Researcher: A lone histidine sits among the largely hydrophobic helices of this site, on a putative metal-binding protein from Halobacteria.

The target sequence is: MKKNELLHVHSLLLALARRFTERGVVPDEALDSYRETGVTPMSLRAPRDDHADAVLELARALGAHVESADPEELLGEELRPVAAESE

The starting minibinder, 71 residues long, is: NSDEEEELRREYNAMAAAIIAVYRLFKEVGISKKTAKYMVKALKEIVLEEYPGNEFAEKILDEAEEEVENQ

Predicted starting complex, target first:
């Protein structure tokens, strides 16, 4: 994977991880190992391999929690508005 | 202008390619195919929030999701 493509992947994974933290799918503490890498999508001078390691850390943190979530939790809004309260 | 339109097209195509790469990565780290597809759908929604009402972006991202569904 070229570095530019990897930077897009890194950005998307971080955005997804933050959204899942907001939705309660992933506890914020699950991202601690990622944060300790010190590499973000904005670390444009970091080597390609550092971004690859950070990307894997994000993906593994997500994978530890997403399998137990209902589809509604992953998608966010359907759990709350689908309740029969709108009737 | 045509230069701005081409740059925007490249950005959408790069995002679509990145979503497909993210799906492959989810499978590599052991996320089930079913769960990974829901995560891709959530990711598409996040990206589209930056381009509200943009039918071209929506079409390109829908095509990427379809490619994921065929795997």
């Amino acid at each position: 994977m070229k570095k530019n493509e990897l930077l897009h992947v890194h950005s998307l994974l971080l955005a997804l991880a933050r959204r899942f933290t907001e939705r309660g799918v992933v506890p914020d503490e699950a991202l601690d190992s990622y944060r300790e890498t010190g590499v973000t999508p904005m670390s444009l001078r970091a080597p390609r391999d550092d971004h690859a390691d950070a990307v894997l850390e994000l993906a593994r943190a997500l994978g530890a929690h997403v399998e137990s979530a209902d589809p509604e939790e992953l998608l966010g809004e359907e759990l709350r508005p689908v309740a029969a309260e709108s009737e | 202008n045509s230069d701005e339109e081409e740059e925007l097209r490249r950005e959408y195509n790069a995002m679509a390619a990145a979503i497909i790469a993210v799906y492959r990565l989810f499978k590599e780290v052991g996320i089930s195919k079913k769960t990974a597809k829901y995560m891709v759908k959530a990711l598409k929604e996040i990206v589209l929030e930056e381009y509200p009402g943009n039918e071209f972006a929506e079409k390109i991202l829908d095509e990427a999701e379809e490619e994921v569904e065929n795997q």

How do they meet?

Modeller: The binder's first helix lies against target His8, Leu12, Leu16 and Ala59, its loop hydrogen-bonds to target Glu67, and its second helix reaches target Arg19, Phe20 and Leu75. All structures and binding changes here are computed predictions, not observations.

Researcher: With the starting binder as the reference, what do Gly30Val, Ser32Asn and Ile46Tyr do?

Modeller: The design ranks far lower. Binder positions 32 and 35 lose their side-chain hydrogen bonds to target Glu67, and binder Ile31 leaves target Gly63 and Val66. Tyr46 trades target Leu16 for Leu12. A disturbed loop may explain much of the loss.

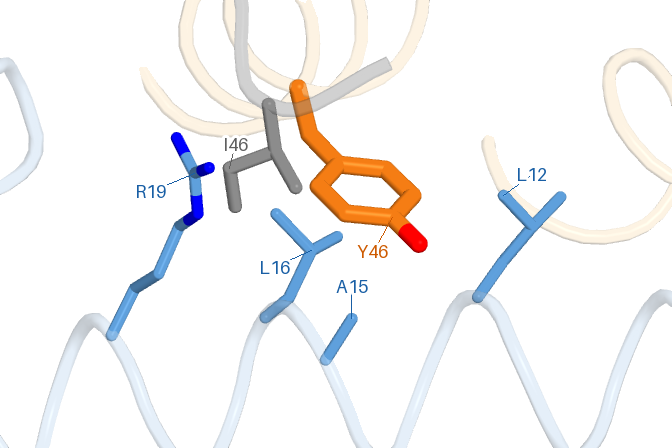
Ile46Tyr is shown with the old side chain gray, the new one orange, and target Leu12, Ala15, Leu16 and Arg19 blue. Each close-up shows one of several predicted models, with close polar atoms joined by dashes; the text counts only contacts that most of the models share.

Researcher: What about Ala21Ile with Glu49Tyr?

Modeller: That is a predicted loss. Ile21 settles against target Met1 and Val9, but Tyr49 gives up the salt bridge to target Arg19 and finds no lasting partner. The added packing probably cannot repay that charge pair.

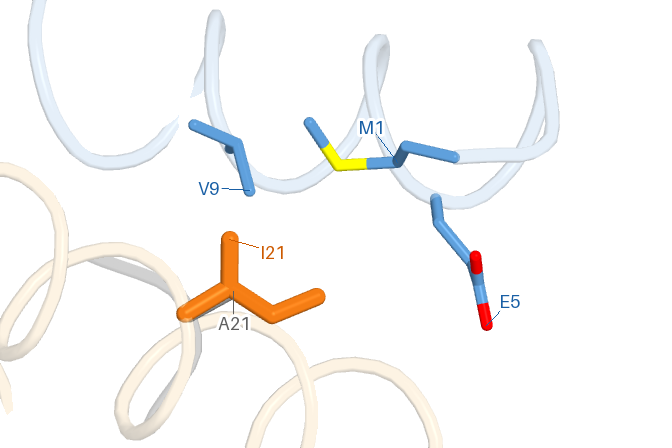
Ala21Ile appears beside target Met1, Glu5 and Val9.

Researcher: And Leu25Tyr, Lys41Phe and Ala42Val?

Modeller: The modelled interaction gets weaker. Tyr25 moves from target Ala59 to Val9, Val55 and Leu56. Phe41 keeps target Leu75, and Val42 adds target Leu16 and Leu75 to Phe20. These broader contacts do not explain the drop.

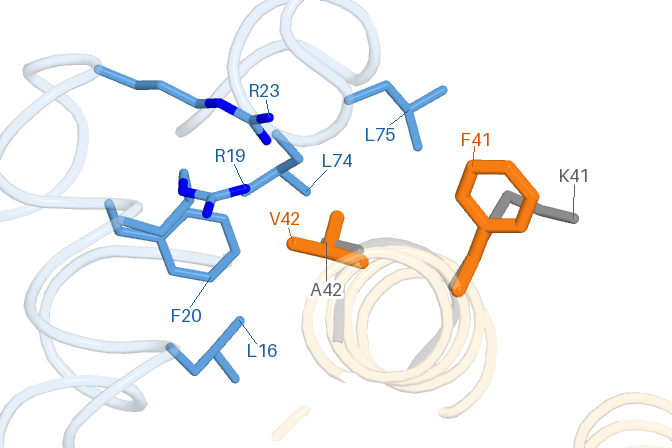
Ala42Val and Lys41Phe are drawn with nearby target residues, including Leu16, Phe20 and Leu75.

Researcher: How do Phe26His, Tyr38Pro and Leu43Thr fare?

Modeller: They bring a large predicted loss, and the binder cannot be placed reliably. Phe26 and Leu43 cover target leucines in the reference, while Tyr38 meets target Pro71 and Leu75. Polar groups on that oily surface and a proline within a helix could each hurt.

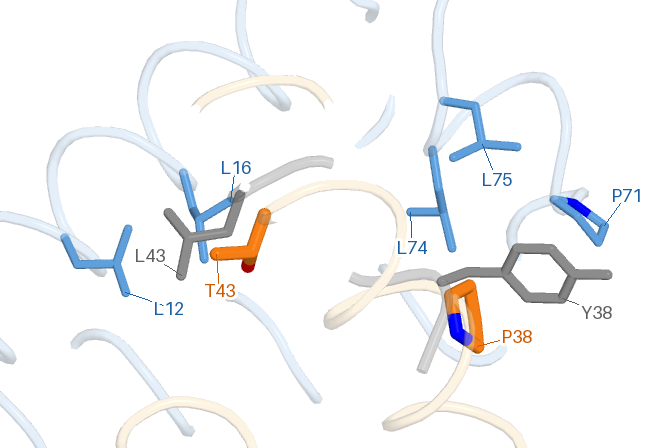
Tyr38Pro and Leu43Thr appear with target Leu12, Leu16, Pro71, Leu74 and Leu75.

Researcher: What comes of Met15Leu, Ile31Val and Leu43Ala?

Modeller: The ranking is essentially unchanged, so the reference stays. Binder Leu15 gains target His8, Val31 keeps target Gly63 but loses Val66, and Ala43 swaps target Leu12 for Leu16. These shifts may be harmless or may cancel out.

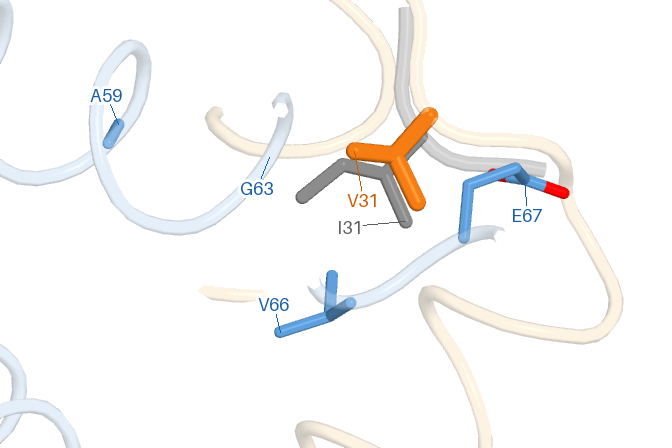
Ile31Val is shown beside target Ala59, Gly63, Val66 and Glu67.

Researcher: And Met15Gln, Phe26Ile and Ile31Glu?

Modeller: This design ranks lower. Gln15 reaches target His8, but Ile26 loses target Leu13, and Glu31 exchanges packing against target Gly63 and Val66 for a backbone hydrogen bond to Glu67. Thinner hydrophobic coverage is a plausible cause.

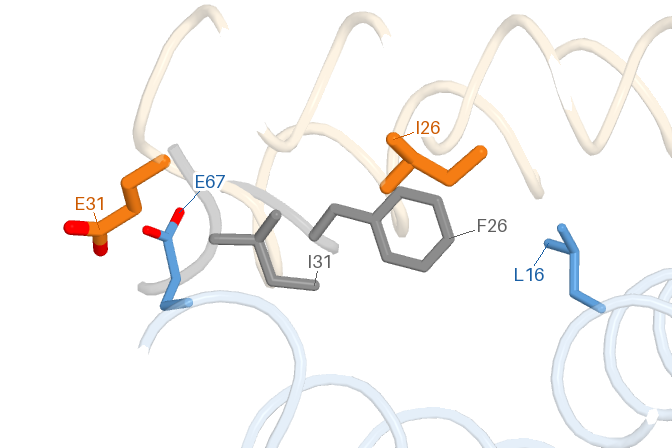
Ile31Glu and Phe26Ile appear with target Leu16 and Glu67, the old binder overlaid on the new pose.

Researcher: What happens with Ala42Gly, Leu43Ala and Glu49Ile?

Modeller: The modelled interaction weakens. Gly42 loses target Phe20, while Ala43 touches target Leu12 and Leu16. Ile49 cannot form the salt bridge to target Arg19, although binder Glu45 takes it over. Glycine may also loosen the helix.

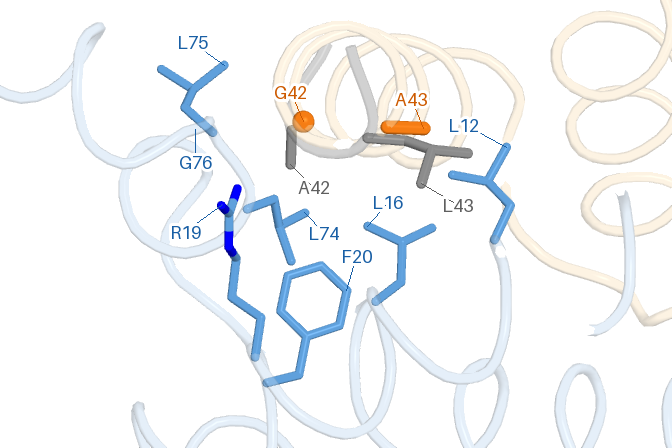
Ala42Gly and Leu43Ala are drawn with target residues including Leu12, Leu16, Arg19 and Phe20.

Researcher: How about Met39Tyr and Glu49Asp?

Modeller: The design ranks far lower, with no dependable binding arrangement. In the reference, binder Met39 fits among target Leu16, Phe20, Leu62 and Val66, where a rigid tyrosine may be too bulky. The shorter aspartate may also reach target Arg19 less easily.

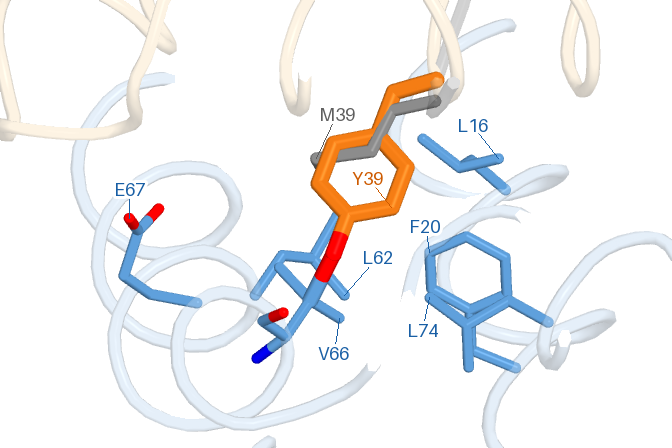
Met39Tyr is shown among target Leu16, Phe20, Leu62, Val66, Glu67 and Leu74.

Researcher: What do Val22Ala, Ile31Val and Leu43Ala give?

Modeller: A predicted gain, and this design becomes the reference. Ala22 largely withdraws from target Val9, Leu12 and Leu13, while Val31 holds target Val66 and Ala43 holds target Leu12. Binder Ile19 now reaches target Leu12, and binder Phe26 adds target Leu62, so smaller side chains may let the helices seat better. Ile31Val and Leu43Ala are neutral alongside Met15Leu, which points to Val22Ala without isolating it.

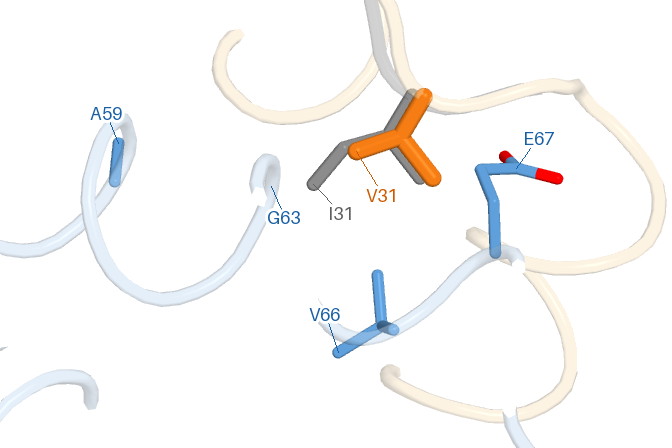
Ile31Val appears with target Ala59, Gly63, Val66 and Glu67.

Researcher: On that reference, what about Glu11Leu, Tyr38Leu and Glu45Gln?

Modeller: The design ranks lower. Binder Glu11 hydrogen-bonds to target His8 in the reference, which a leucine side chain cannot do. Leu38 keeps target Pro71 and Leu74 but loses Leu75, which binder Gln45 picks up. Either lost contact could matter.

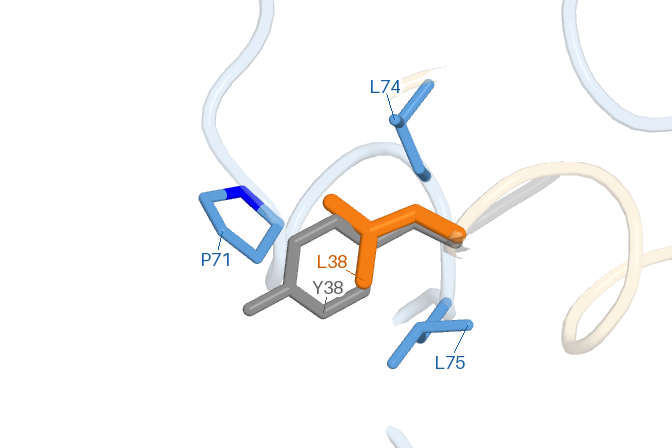
Tyr38Leu is drawn beside target Pro71, Leu74 and Leu75.

Researcher: And Glu11Met with Tyr38Trp?

Modeller: This is a predicted loss too. Met11 drops the hydrogen bond to target His8, and Trp38 keeps target Pro71 and Leu75 but loses Leu74. Binder positions 11 and 38 again change together, so their effects cannot be separated.

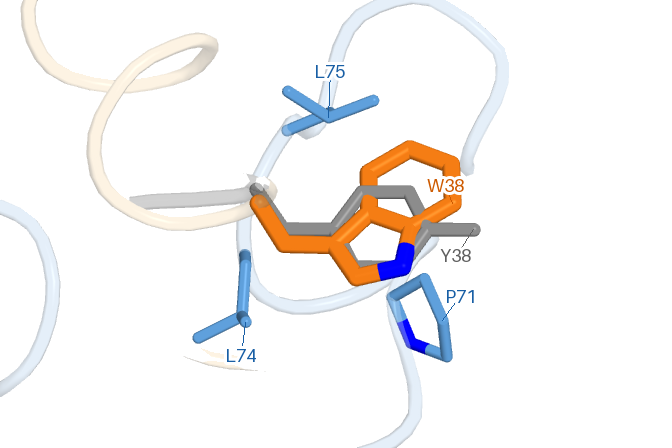
Tyr38Trp is shown with target Pro71, Leu74 and Leu75.

Researcher: What follows from Glu11Leu, Leu25Ile and Thr35Lys?

Modeller: A weaker modelled interaction. The bond to target His8 goes, and Ile25 only grazes target Ala59. Lys35 hydrogen-bonds to the backbone of target Val66, Glu67 and Ala69, but loses threonine's packing against Val66. The new bonds apparently do not compensate.

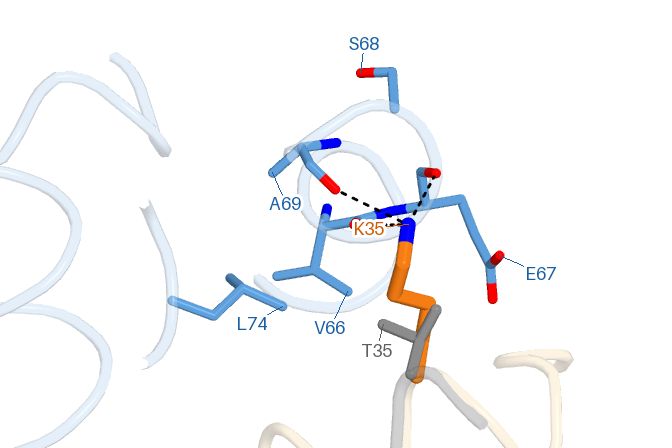
Thr35Lys appears with target Val66, Glu67, Ser68, Ala69 and Leu74.

Researcher: How do Ala18Ile and Val31Ala compare?

Modeller: The predicted loss is large. Ala31 no longer reaches target Val66. Ile18 adds target Glu5, but binder Glu11 and Ala14 both lose target His8, suggesting that the extra bulk displaces its neighbours.

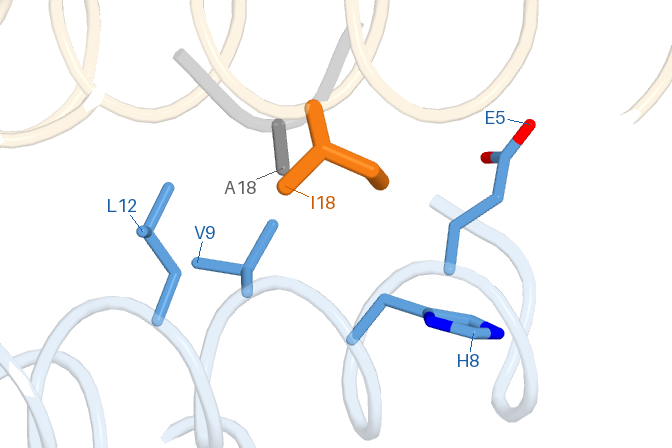
Ala18Ile is drawn among target Glu5, His8, Val9 and Leu12.

Researcher: And Val31Ala with Val47Asn?

Modeller: That design also ranks far lower. Packing against target Val66 disappears again, as does the bond to target His8. Binder position 47 only brushes target Leu12 before and after. The shared Val31Ala is a likely culprit, though asparagine could also destabilize the binder's helix.

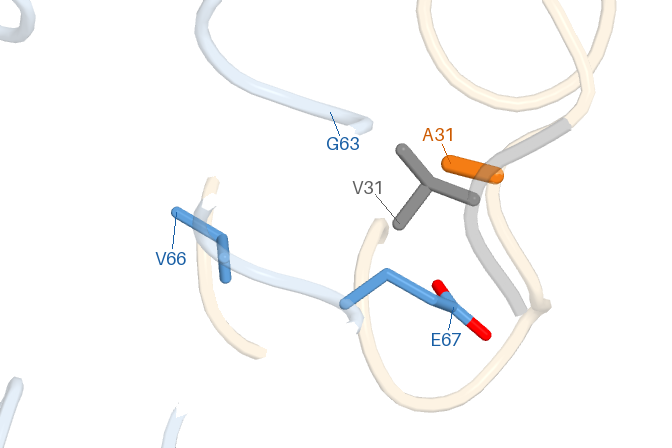
Val31Ala is shown beside target Gly63, Val66 and Glu67.

Researcher: What about Phe26Tyr and Ala42Tyr?

Modeller: The modelled interaction gets much weaker, and the binder's placement becomes uncertain. In the reference, Phe26 lies among target Leu13, Leu16 and Leu62, and Ala42 against target Phe20. A buried hydroxyl at the first position or crowding at the second could be responsible.

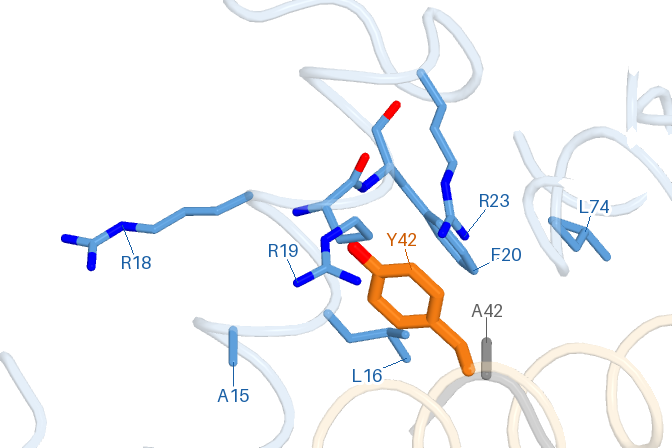
Ala42Tyr is overlaid on the earlier design's pose, with target residues including Leu16, Arg19, Phe20 and Arg23.

Researcher: What do Met15Tyr and Ala21Arg do?

Modeller: The design ranks higher and becomes the reference. Where alanine makes only glancing contact, Arg21 lies along target Met1 and Val9 and forms a salt bridge with target Glu5. Tyr15 keeps target His8 and trades target Leu12 for Ser11. Arginine's long, charge-tipped chain seems suited to this mixed patch, but either mutation may contribute.

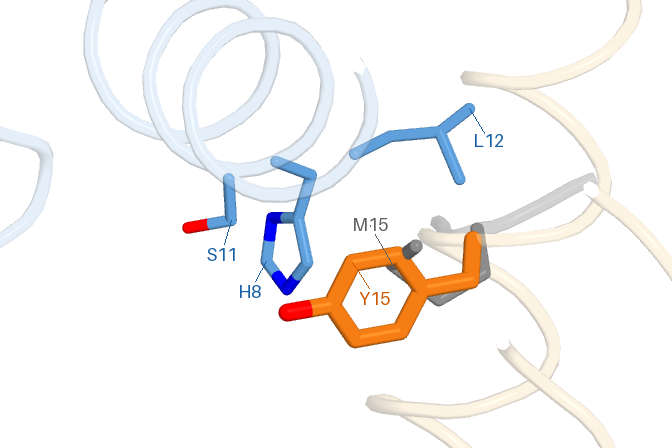
Met15Tyr appears beside target His8, Ser11 and Leu12.

Researcher: From there, how do Ala18Phe and Ile46Ala fare?

Modeller: They give a large predicted loss. Phe18 adds target Glu5, but binder Glu11, Ala14 and Tyr15 all lose target His8, echoing Ala18Ile. Ala46 keeps target Arg19 but uncovers target Ala15 and Leu16. One side chain is probably too large and the other too small.

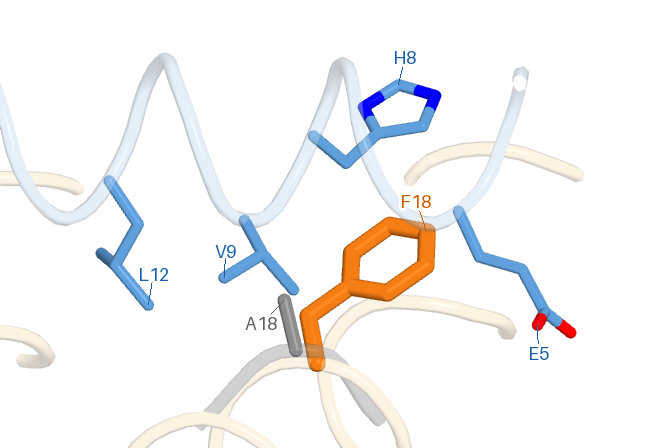
Ala18Phe is shown with target Glu5, His8, Val9 and Leu12.

Researcher: And Glu11Leu with Tyr15Leu?

Modeller: This design ranks lower. Both leucines merely skim target His8, so the hydrogen bond goes, along with tyrosine's packing against target His8 and Ser11. This polar patch seems poorly served by leucines.

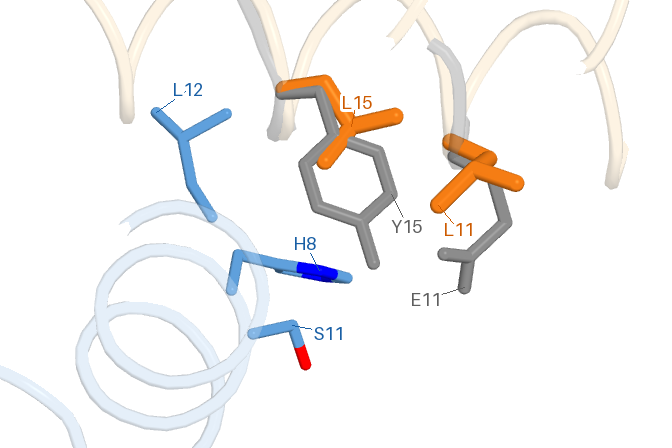
Tyr15Leu and Glu11Leu are drawn with target His8, Ser11 and Leu12.

Researcher: Which design is best overall?

Modeller: The one carrying Met15Tyr, Ala21Arg, Val22Ala, Ile31Val and Leu43Ala. It ranks far higher than the start, with a confidently predicted interface.

Its sequence is: NSDEEEELRREYNAYAAAIIRAYRLFKEVGVSKKTAKYMVKAAKEIVLEEYPGNEFAEKILDEAEEEVENQ

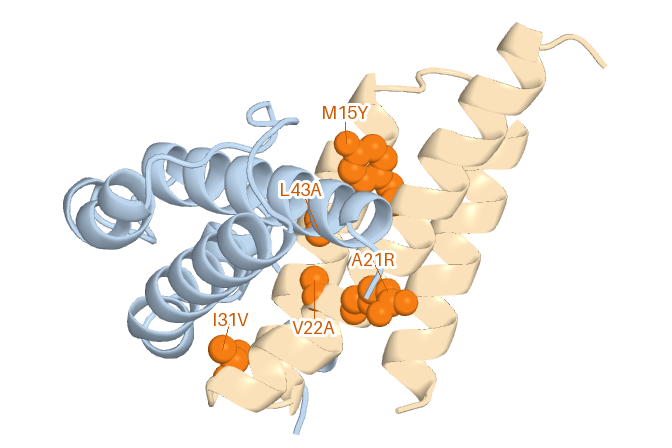
The final complex shows the target pale blue, the binder pale orange, and side chains that differ from the start as orange spheres.

Researcher: What does this target want from a binder?

Modeller: The predictions favor a closely fitted hydrophobic centre, with binder Phe26, Met39 and Ile46 around target Leu16, Val31 against target Val66, Leu25 against target Ala59, and Tyr38 over target Pro71 and Leu75. Alanines at binder positions 18, 22, 42 and 43 appear to leave room for that fit.

Around the rim they favor matched polar groups: binder Glu11 and Tyr15 at target His8, Arg21 at target Glu5, Ser32 and Thr35 at target Glu67, and Glu49 at target Arg19.

Because the mutations come in groups, each preference is an inference. With that caution, the predictions argue against bulk at binder positions 18, 39 and 42, alanine at 31 or 46, polar groups at 26, proline or glycine in the second helix, and hydrophobic replacements for the glutamates at 11 and 49.